The binder covers a patch of the target built from a short helix (H16 to E23), the strand I31 to T35 with the loops at either end of it, and one face of a second helix (L137 to A148). The target is a phosphoglucomutase/phosphomannomutase family protein from Chloroflexota, and the binder is a 78-residue minibinder. All structures and binding effects described here are computed, read from modelled complexes and the scores of their interfaces, and none is measured.

Target sequence: MNPGFNGIHPEPIERHLKPLLLEISSGRYQIGLATDGDADRIGAVDPSGRFIDPHAIMALLVEYLVHERGMRGSIVKTVSTTQMLNRLASRYSLELHETPVGFNHISALMMREPVLLGGEESGGISILGHIPEGDGLLMGMLLVEMIASRGKTLTTLLNDLMAAPDIGPFYYARVDQSVRPFNKKTLVTGLMGALPPALASHPLTHVSDRDGVKYTLDDDSWLLIRPSGTEPVLRIYAEGRTEAQVKTLLHEGVELAQRQIAALS
Starting binder sequence: SRWDFAFTLDFVLAVGDRHDGRLALMFLDGDDWFMLLVRIDPDNRLVVELRSNDDDTTTAEMQVEADRLYHFRVRFRR

The predicted pose of the binder on its target:
Amino acid sequence: MNPGFNGIHPEPIERHLKPLLLEISSGRYQIGLATDGDADRIGAVDPSGRFIDPHAIMALLVEYLVHERGMRGSIVKTVSTTQMLNRLASRYSLELHETPVGFNHISALMMREPVLLGGEESGGISILGHIPEGDGLLMGMLLVEMIASRGKTLTTLLNDLMAAPDIGPFYYARVDQSVRPFNKKTLVTGLMGALPPALASHPLTHVSDRDGVKYTLDDDSWLLIRPSGTEPVLRIYAEGRTEAQVKTLLHEGVELAQRQIAALS
Amino acid sequence: SRWDFAFTLDFVLAVGDRHDGRLALMFLDGDDWFMLLVRIDPDNRLVVELRSNDDDTTTAEMQVEADRLYHFRVRFRR
């Protein structure tokens, strides 16, 4: 329905959930899990029909692994992944590393140090004591163990986590914007040279050009404008404290990107 | 093949009463999917069903006991 430029991009696993949602709605399931064909990635659906995305899964697993399993280690996340992990790292006094997009960057850190959990927004997740590859089946079985141990649904567990003032709430969305071919370095340089003082009425506190341009705000919300490696597409990601803020961030991100592309001859 | 994998389910049933425990796990490859459906029926009968978008279904059942560890190996080939 919505005409907006390219619309909100659903996660790959989320696009294909209809058969699982129908099965969940037909019975008394405690959990629905979805993985891809080589079982590298994970998504979940709880009895209410709510999609529990990889951001939520990672946050829930860190909480479970530290609090219930007594495990420790650093957290590794890509630039496009939830701030809930940053806040959990702070809560439990764990080191946090942020990497460019790509599980290979997470794997490299897992080879060098004890990483409690490493993951990215697309659903590849691994944990301490496992090989440094995404493992959707292991993550799914850990979620089953967690709900059995806690006696609560994923929705209840996630709502409780997000209601904690030191953790959440956070909402996430992404849009992909088709654009004319452009020079990727020139776009990033242009964005870095023309920083707005605020986004969605919140001042910037940090800006990174590690992978695209990531603007972090004073409420820990963020906007990421990231060129695709092979297509004339910009990936614009946002995480905010409300759904309305996410929509505003995405809109302002599209405008920033289009302004810079227009400035290129 | 892209559908040739195996895994092991390890679980301990905390079954002292009759609860319907149900889990669905879906594997996706584009528009193709299959589901592993795991449930415990009221008579402590474990049912494992493999169902595909082609309506193929395979079922295995066994009687289970509370607080016993079970190892399930699942193999799927296309």
């Amino acid at each position: 329905m919505n005409p907006g430029f390219n619309g909100i991009h659903p996660e790959p696993i989320e696009r294909h959930l209809k058969p699982l949602l129908l099965e969940i709605s037909s019975g008394r399931y405690q959990i629905g899990l979805a993985t891809d064909g080589d079982a590298d990635r994970i998504g979940a659906v709880d009895p209410s029909g709510r999609f529990i995305d990889p951001h939520a899964i990672m946050a829930l697993l860190v909480e479970y692994l530290v609090h219930e399993r007594g495990m420790r280690g650093s957290i590794v996340k890509t630039v496009s992944t939830t701030q809930m992990l940053n806040r959990l790292a702070s809560r439990y006094s764990l080191e946090l590393h942020e990497t460019p997009v790509g599980f290979n960057h997470i794997s490299a850190l897992m080879m060098r140090e004890p990483v409690l959990l490493g993951g990215e927004e697309s659903g590849g997740i691994s944990i301490l004591g496992h090989i440094p590859e995404g493992d959707g089946l292991l993550m799914g079985m850990l979620l089953v163990e967690m709900i059995a141990s806690r006696g609560k649904t994923l929705t209840t567990l996630l709502n409780d986590l997000m209601a904690a003032p030191d953790i959440g709430p956070f909402y996430y969305a992404r849009v992909d914007q088709s654009v004319r071919p452009f020079n990727k370095k020139t776009l990033v340089t242009g964005l870095m040279g023309a920083l707005p003082p605020a986004l969605a009425s919140h001042p910037l506190t940090h800006v990174s050009d590690r992978d695209g341009v990531k603007y972090t705000l004073d409420d820990d919300s963020w906007l990421l404008i990231r060129p695709s490696g092979t297509e004339p597409v910009l990936r614009i990601y946002a995480e905010g404290r409300t759904e309305a803020q996410v929509k505003t961030l995405l809109h302002e991100g599209v405008e920033l990107a289009q302004r810079q592309i227009a400035a290129l001859s | 093949s892209r559908w040739d994998f195996a895994f092991t389910l390890d679980f301990v049933l905390a079954v002292g009463d009759r609860h319907d425990g149900r889990l669905a796990l879906m594997f996706l490859d584009g528009d193709d999917w299959f589901m592993l459906l795991v449930r415990i029926d009221p008579d402590n009968r474990l049912v494992v069903e493999l169902r595909s978008n082609d309506d193929d279904t395979t079922t295995a059942e066994m009687q289970v006991e509370a607080d016993r560890l079970y190892h399930f190996r699942v193999r799927f080939r296309r």

In the starting model, the binder's second strand (L23 to L28) pairs with the target strand through backbone hydrogen bonds at I31, L33, T35 and G37. The binder's F7, L9 and F27 reach the second helix, W33 and M35 cover P19 on the first, and R51 forms a salt bridge with E23.

The first mutant combines D20E and L23Q. In the binder, D20 is a loop residue whose backbone hydrogen-bonds to the target's Q30, and L23 opens the second strand with its side chain against the target's L33. Predicted affinity decreases greatly, and the working design stays as it is. The model no longer settles on a reliable interface, so no new contacts can be read. A likely factor is glutamine's polar side chain replacing a greasy one beside L33, though the pair is not separated.

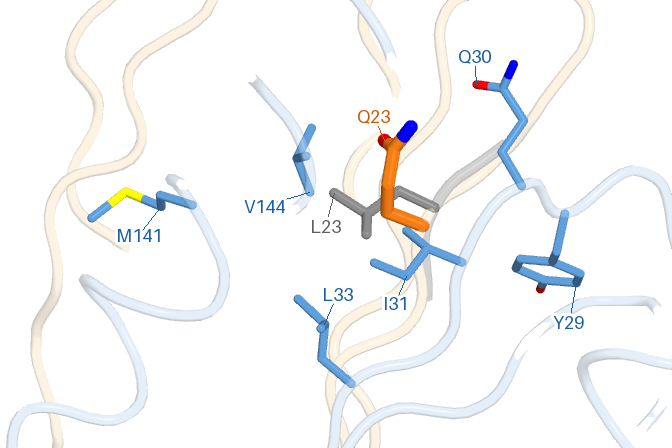
Close-up of L23Q near the target's Y29, Q30, I31, L33, M141 and V144, with the old side chain in gray, the new one in orange and the target in blue. The close-ups each come from a single predicted structure, whose polar contacts are dashed; the text counts only contacts that most of the models share.

The next mutant carries L23E and L25E, two strand positions that both rest on the target's L33. Predicted affinity is again far lower, and neither mutation is kept. This interface is also too uncertain to describe. Placing two negative charges against a hydrophobic leucine probably costs more than the strand pairing can repay.

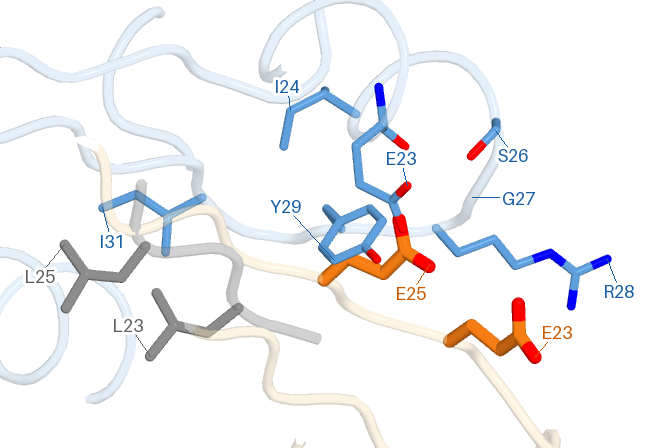
Close-up of L23E and L25E, laid onto the earlier design's pose, near the target's E23, I24, S26, G27, R28, Y29 and I31.

F5L and L37F come together in the following mutant. F5 lies in a loop with only a glancing contact to the target's G37, while L37, on the third strand, touches the target's E23 and Y29. The result is a plain decrease in predicted affinity, so both original residues remain. Without a dependable pose, the contacts cannot explain the loss or assign it to either mutation.

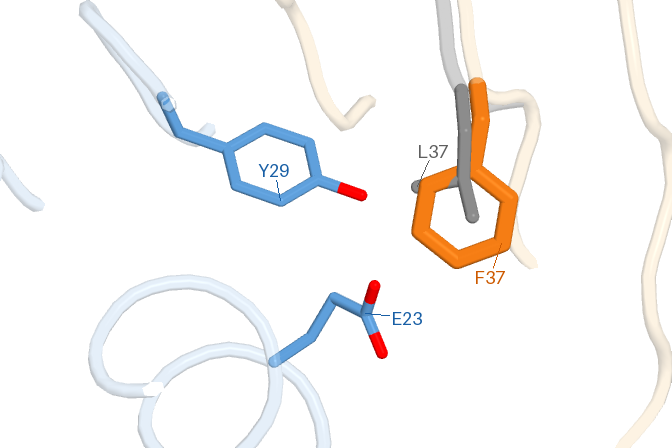
Close-up of L37F near the target's E23 and Y29.

L28I is tested alone. L28 sits on the second strand, where it touches the target's I13 and H16 and its backbone bonds with T35 and G37. Predicted affinity is essentially unchanged, and L28 stays. Isoleucine keeps H16 and the backbone bonds but loses I13, while the binder's M26 loses the target's L17. The near tie probably reflects how alike the two side chains are in size and greasiness.

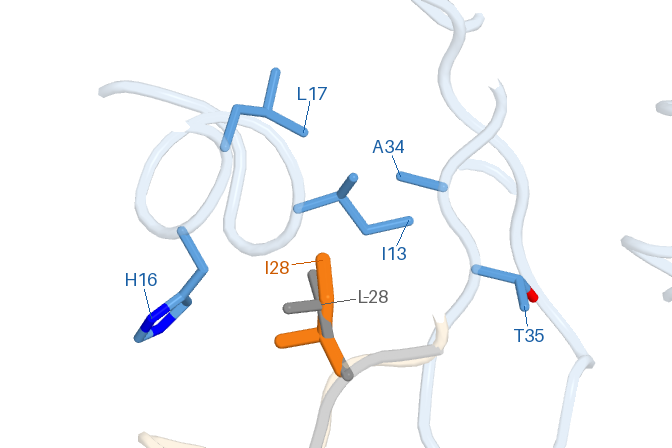
Close-up of L28I near the target's I13, H16, L17, A34 and T35.

Another mutant pairs W3F with R22L. W3 is a loop residue without a steady target contact, and R22 lies in the loop before the second strand, against the target's R28 and Y29, with backbone hydrogen bonds to Q30. Predicted affinity increases, and both mutations enter the working design. L22 gives up the side-chain contacts yet keeps the bonds to Q30. The binder's H19 and G21 add backbone bonds to Q30, and D20 now meets the target's A148, although L23 loses L33. Removing a positive charge beside the target's R28 may help, but W3F could contribute too.

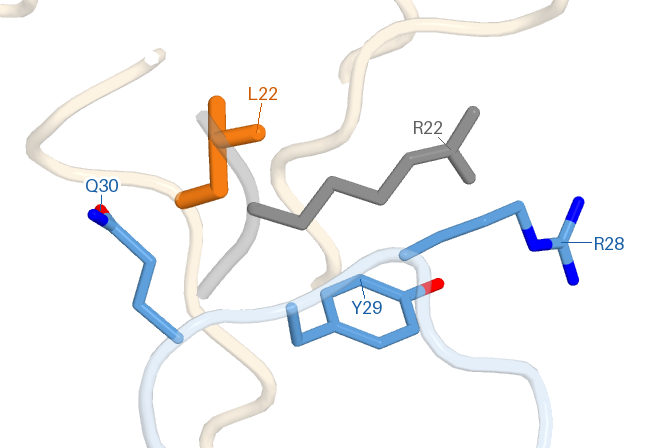
Close-up of R22L near the target's R28, Y29 and Q30.

W33V changes a third-strand tryptophan that lies against the target's P19. Predicted affinity is lower, and W33 is retained. Valine still touches P19, and the binder's F5 gains L137, but L9 loses M141, D20 loses A148 and H19 loses its bond to Q30. Valine is smaller and has no aromatic ring, so it probably covers the proline less well.

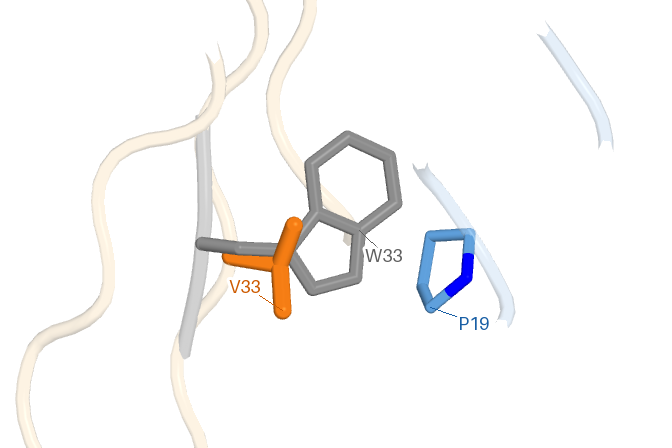
Close-up of W33V near the target's P19.

L23F returns to the start of the second strand. In the current model, L23 only grazes the target's Y29, I31, M141 and V144. With phenylalanine there, predicted affinity increases, and F23 joins the working design. The new ring settles against M141 and V144, while the binder's F7 gains A39 and F11 gains M141; L28 loses I13. A larger hydrophobic side chain plausibly fills space that leucine leaves open.

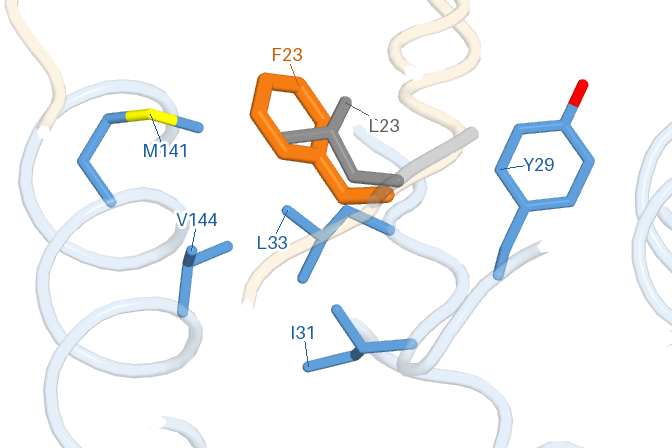
Close-up of L23F near the target's Y29, I31, L33, M141 and V144.

F5I and M35I form the next pair. F5 still has only a marginal contact with G37, and M35, on the third strand, touches the target's P19, L20 and E23. Predicted affinity is higher, and both mutations are carried forward. The contacts do not account for this: I35 keeps only P19, I5 has no steady partner, and A24 loses Y29, against a single gain of P19 by M26.

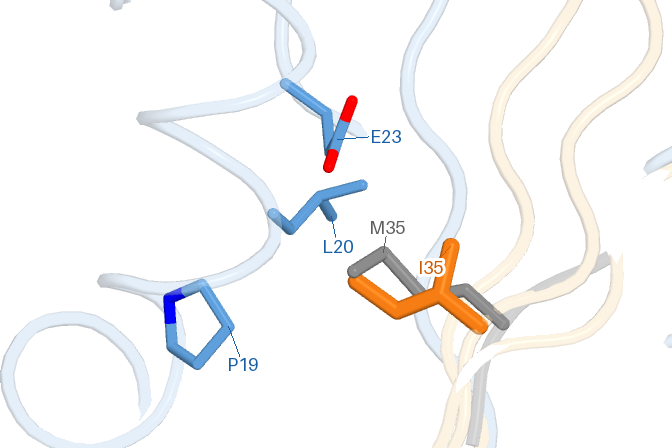
Close-up of M35I near the target's P19, L20 and E23.

L25I and L37F are then made together, at a residue resting on the target's L33 and another touching E23 and Y29. Predicted affinity falls far below that of the working design, which keeps both leucines. I25 holds L33 and adds L137, F37 keeps both its partners, and the binder's D41 gains a salt bridge with R28. F11 loses M141 and D20 loses A148, but these changes alone hardly explain so large a drop.

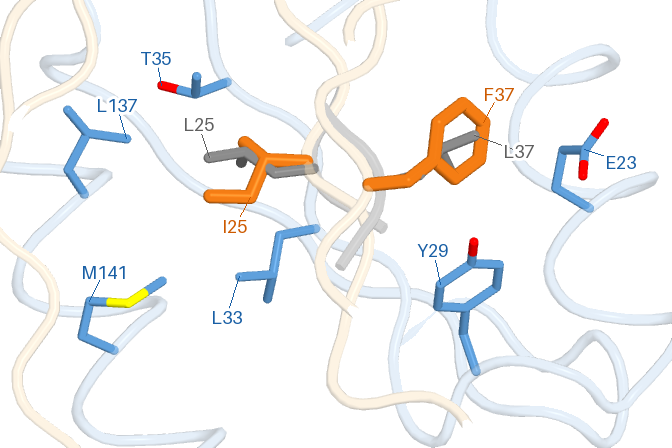
Close-up of L25I and L37F near the target's E23, Y29, L33, T35, L137 and M141.

F23M and L28I revisit two second-strand positions: F23 lies against M141 and V144, and L28 against H16. Predicted affinity decreases sharply, and neither mutation is adopted. M23 keeps M141 but loses V144, whereas I28 preserves every contact of L28. Since L28I alone made almost no difference in an earlier background, F23M is the likelier cause, perhaps through the loss of the aromatic ring.

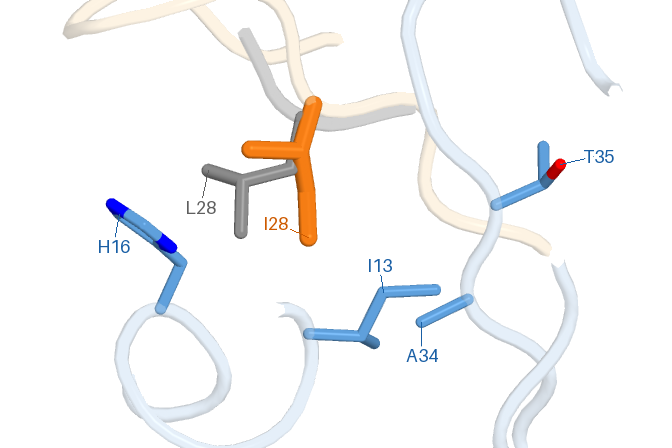
Close-up of L28I near the target's I13, H16, A34 and T35.

R18S and D31H alter two binder loops. R18 brushes the target's Q30 and G151, and D31 comes near H16. The mutant has a much lower predicted affinity, so R18 and D31 stay. Neither new side chain has a steady contact, and elsewhere F3 loses G37 and F11 loses M141. Such slight contacts at the mutated sites do not explain the size of the effect.

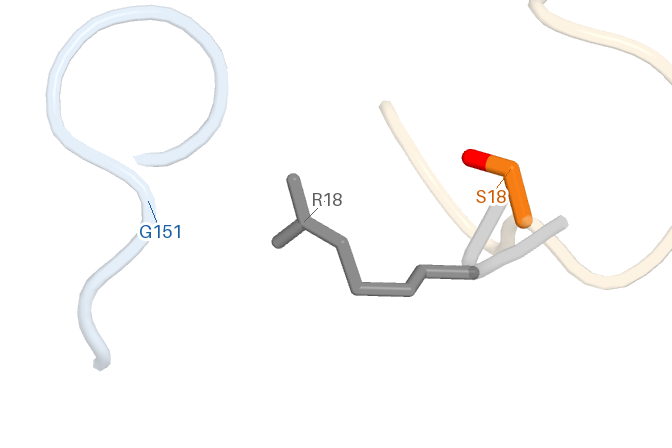
Close-up of R18S near the target's G151.

F11R and L28W follow. F11, on the first strand, meets the target's M141, and L28 touches H16. Predicted affinity decreases, and both residues are left as they were. W28 gains I13 and D36 while keeping H16, but R11 only skims A148. F7 also loses L137 and L9 loses M141, though I5 picks up L137. A charged arginine is probably a poor substitute for a ring facing methionine.

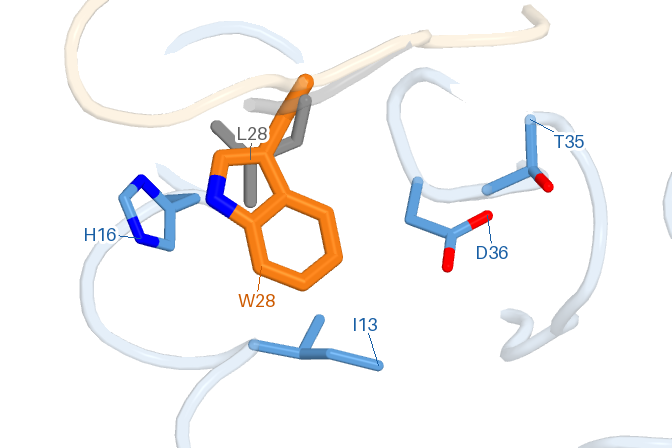
Close-up of L28W near the target's I13, H16, T35 and D36.

D20R and L25F enlarge two contact residues, D20 beside the target's A148 and L25 on L33. Predicted affinity barely moves, and the working design is unchanged. R20 adds a side-chain hydrogen bond to the backbone of A148, and F25 spreads over L33, A34, T35, I42, L137, G140 and M141. The wider contact brings no clear predicted benefit, and the model does not show why.

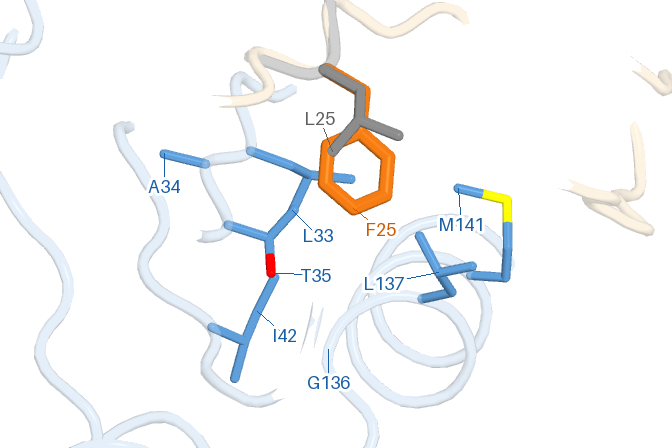
Close-up of L25F near the target's L33, A34, T35, I42, G136, L137 and M141.

R2H and V38Y affect the binder's first loop and third strand. R2 has no steady target contact, and V38 only grazes Y29. Predicted affinity is far lower, and neither mutation is taken up. H2 and Y38 reach nothing new; L22 gains Y29, while F3 loses G37. The contacts leave the large drop unexplained.

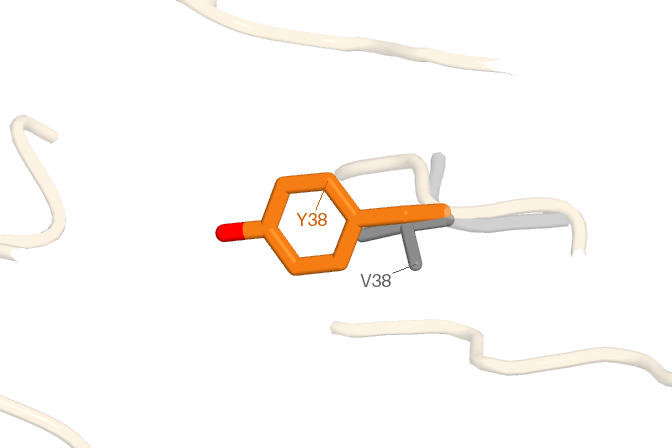
Close-up of V38Y, with no target residue close enough to be drawn.

The best design overall is therefore the one carrying W3F, F5I, R22L, L23F and M35I, whose predicted affinity is far higher than that of the starting binder.

Best binder sequence: SRFDIAFTLDFVLAVGDRHDGLFALMFLDGDDWFILLVRIDPDNRLVVELRSNDDDTTTAEMQVEADRLYHFRVRFRR

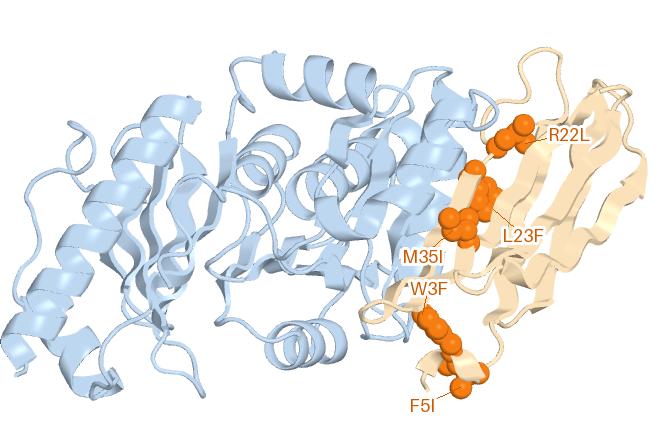
The whole complex, with the target in pale blue, the binder in pale orange and the side chains that differ from the start as orange spheres.

For this target, the predictions favor a binder strand that pairs with I31 to G37 and carries hydrophobic side chains. Position 23 shows the clearest preference: phenylalanine, against M141 and V144, outranks leucine, while mutants with methionine, glutamine or glutamate there all fare far worse, each alongside a second mutation. Position 28 tolerates leucine or isoleucine over H16. At position 25, leucine on L33 serves well; phenylalanine is tolerated in a pair, and the pairs with glutamate or isoleucine do badly.

Around P19, tryptophan at 33 is preferred to valine, and isoleucine at 35 appears in an improved pair. An aromatic residue at 11 suits M141, while arginine there belongs to a weaker pair. Leucine at 22, near R28, looks preferable to arginine, though W3F came with it. Leucine at 37 is the safer choice, since both pairs containing L37F lose predicted affinity. R51, bridging E23, is untested and worth keeping. Above all, the predictions advise against polar or charged side chains facing L33, M141 and V144, and against assuming that more contacts mean tighter binding.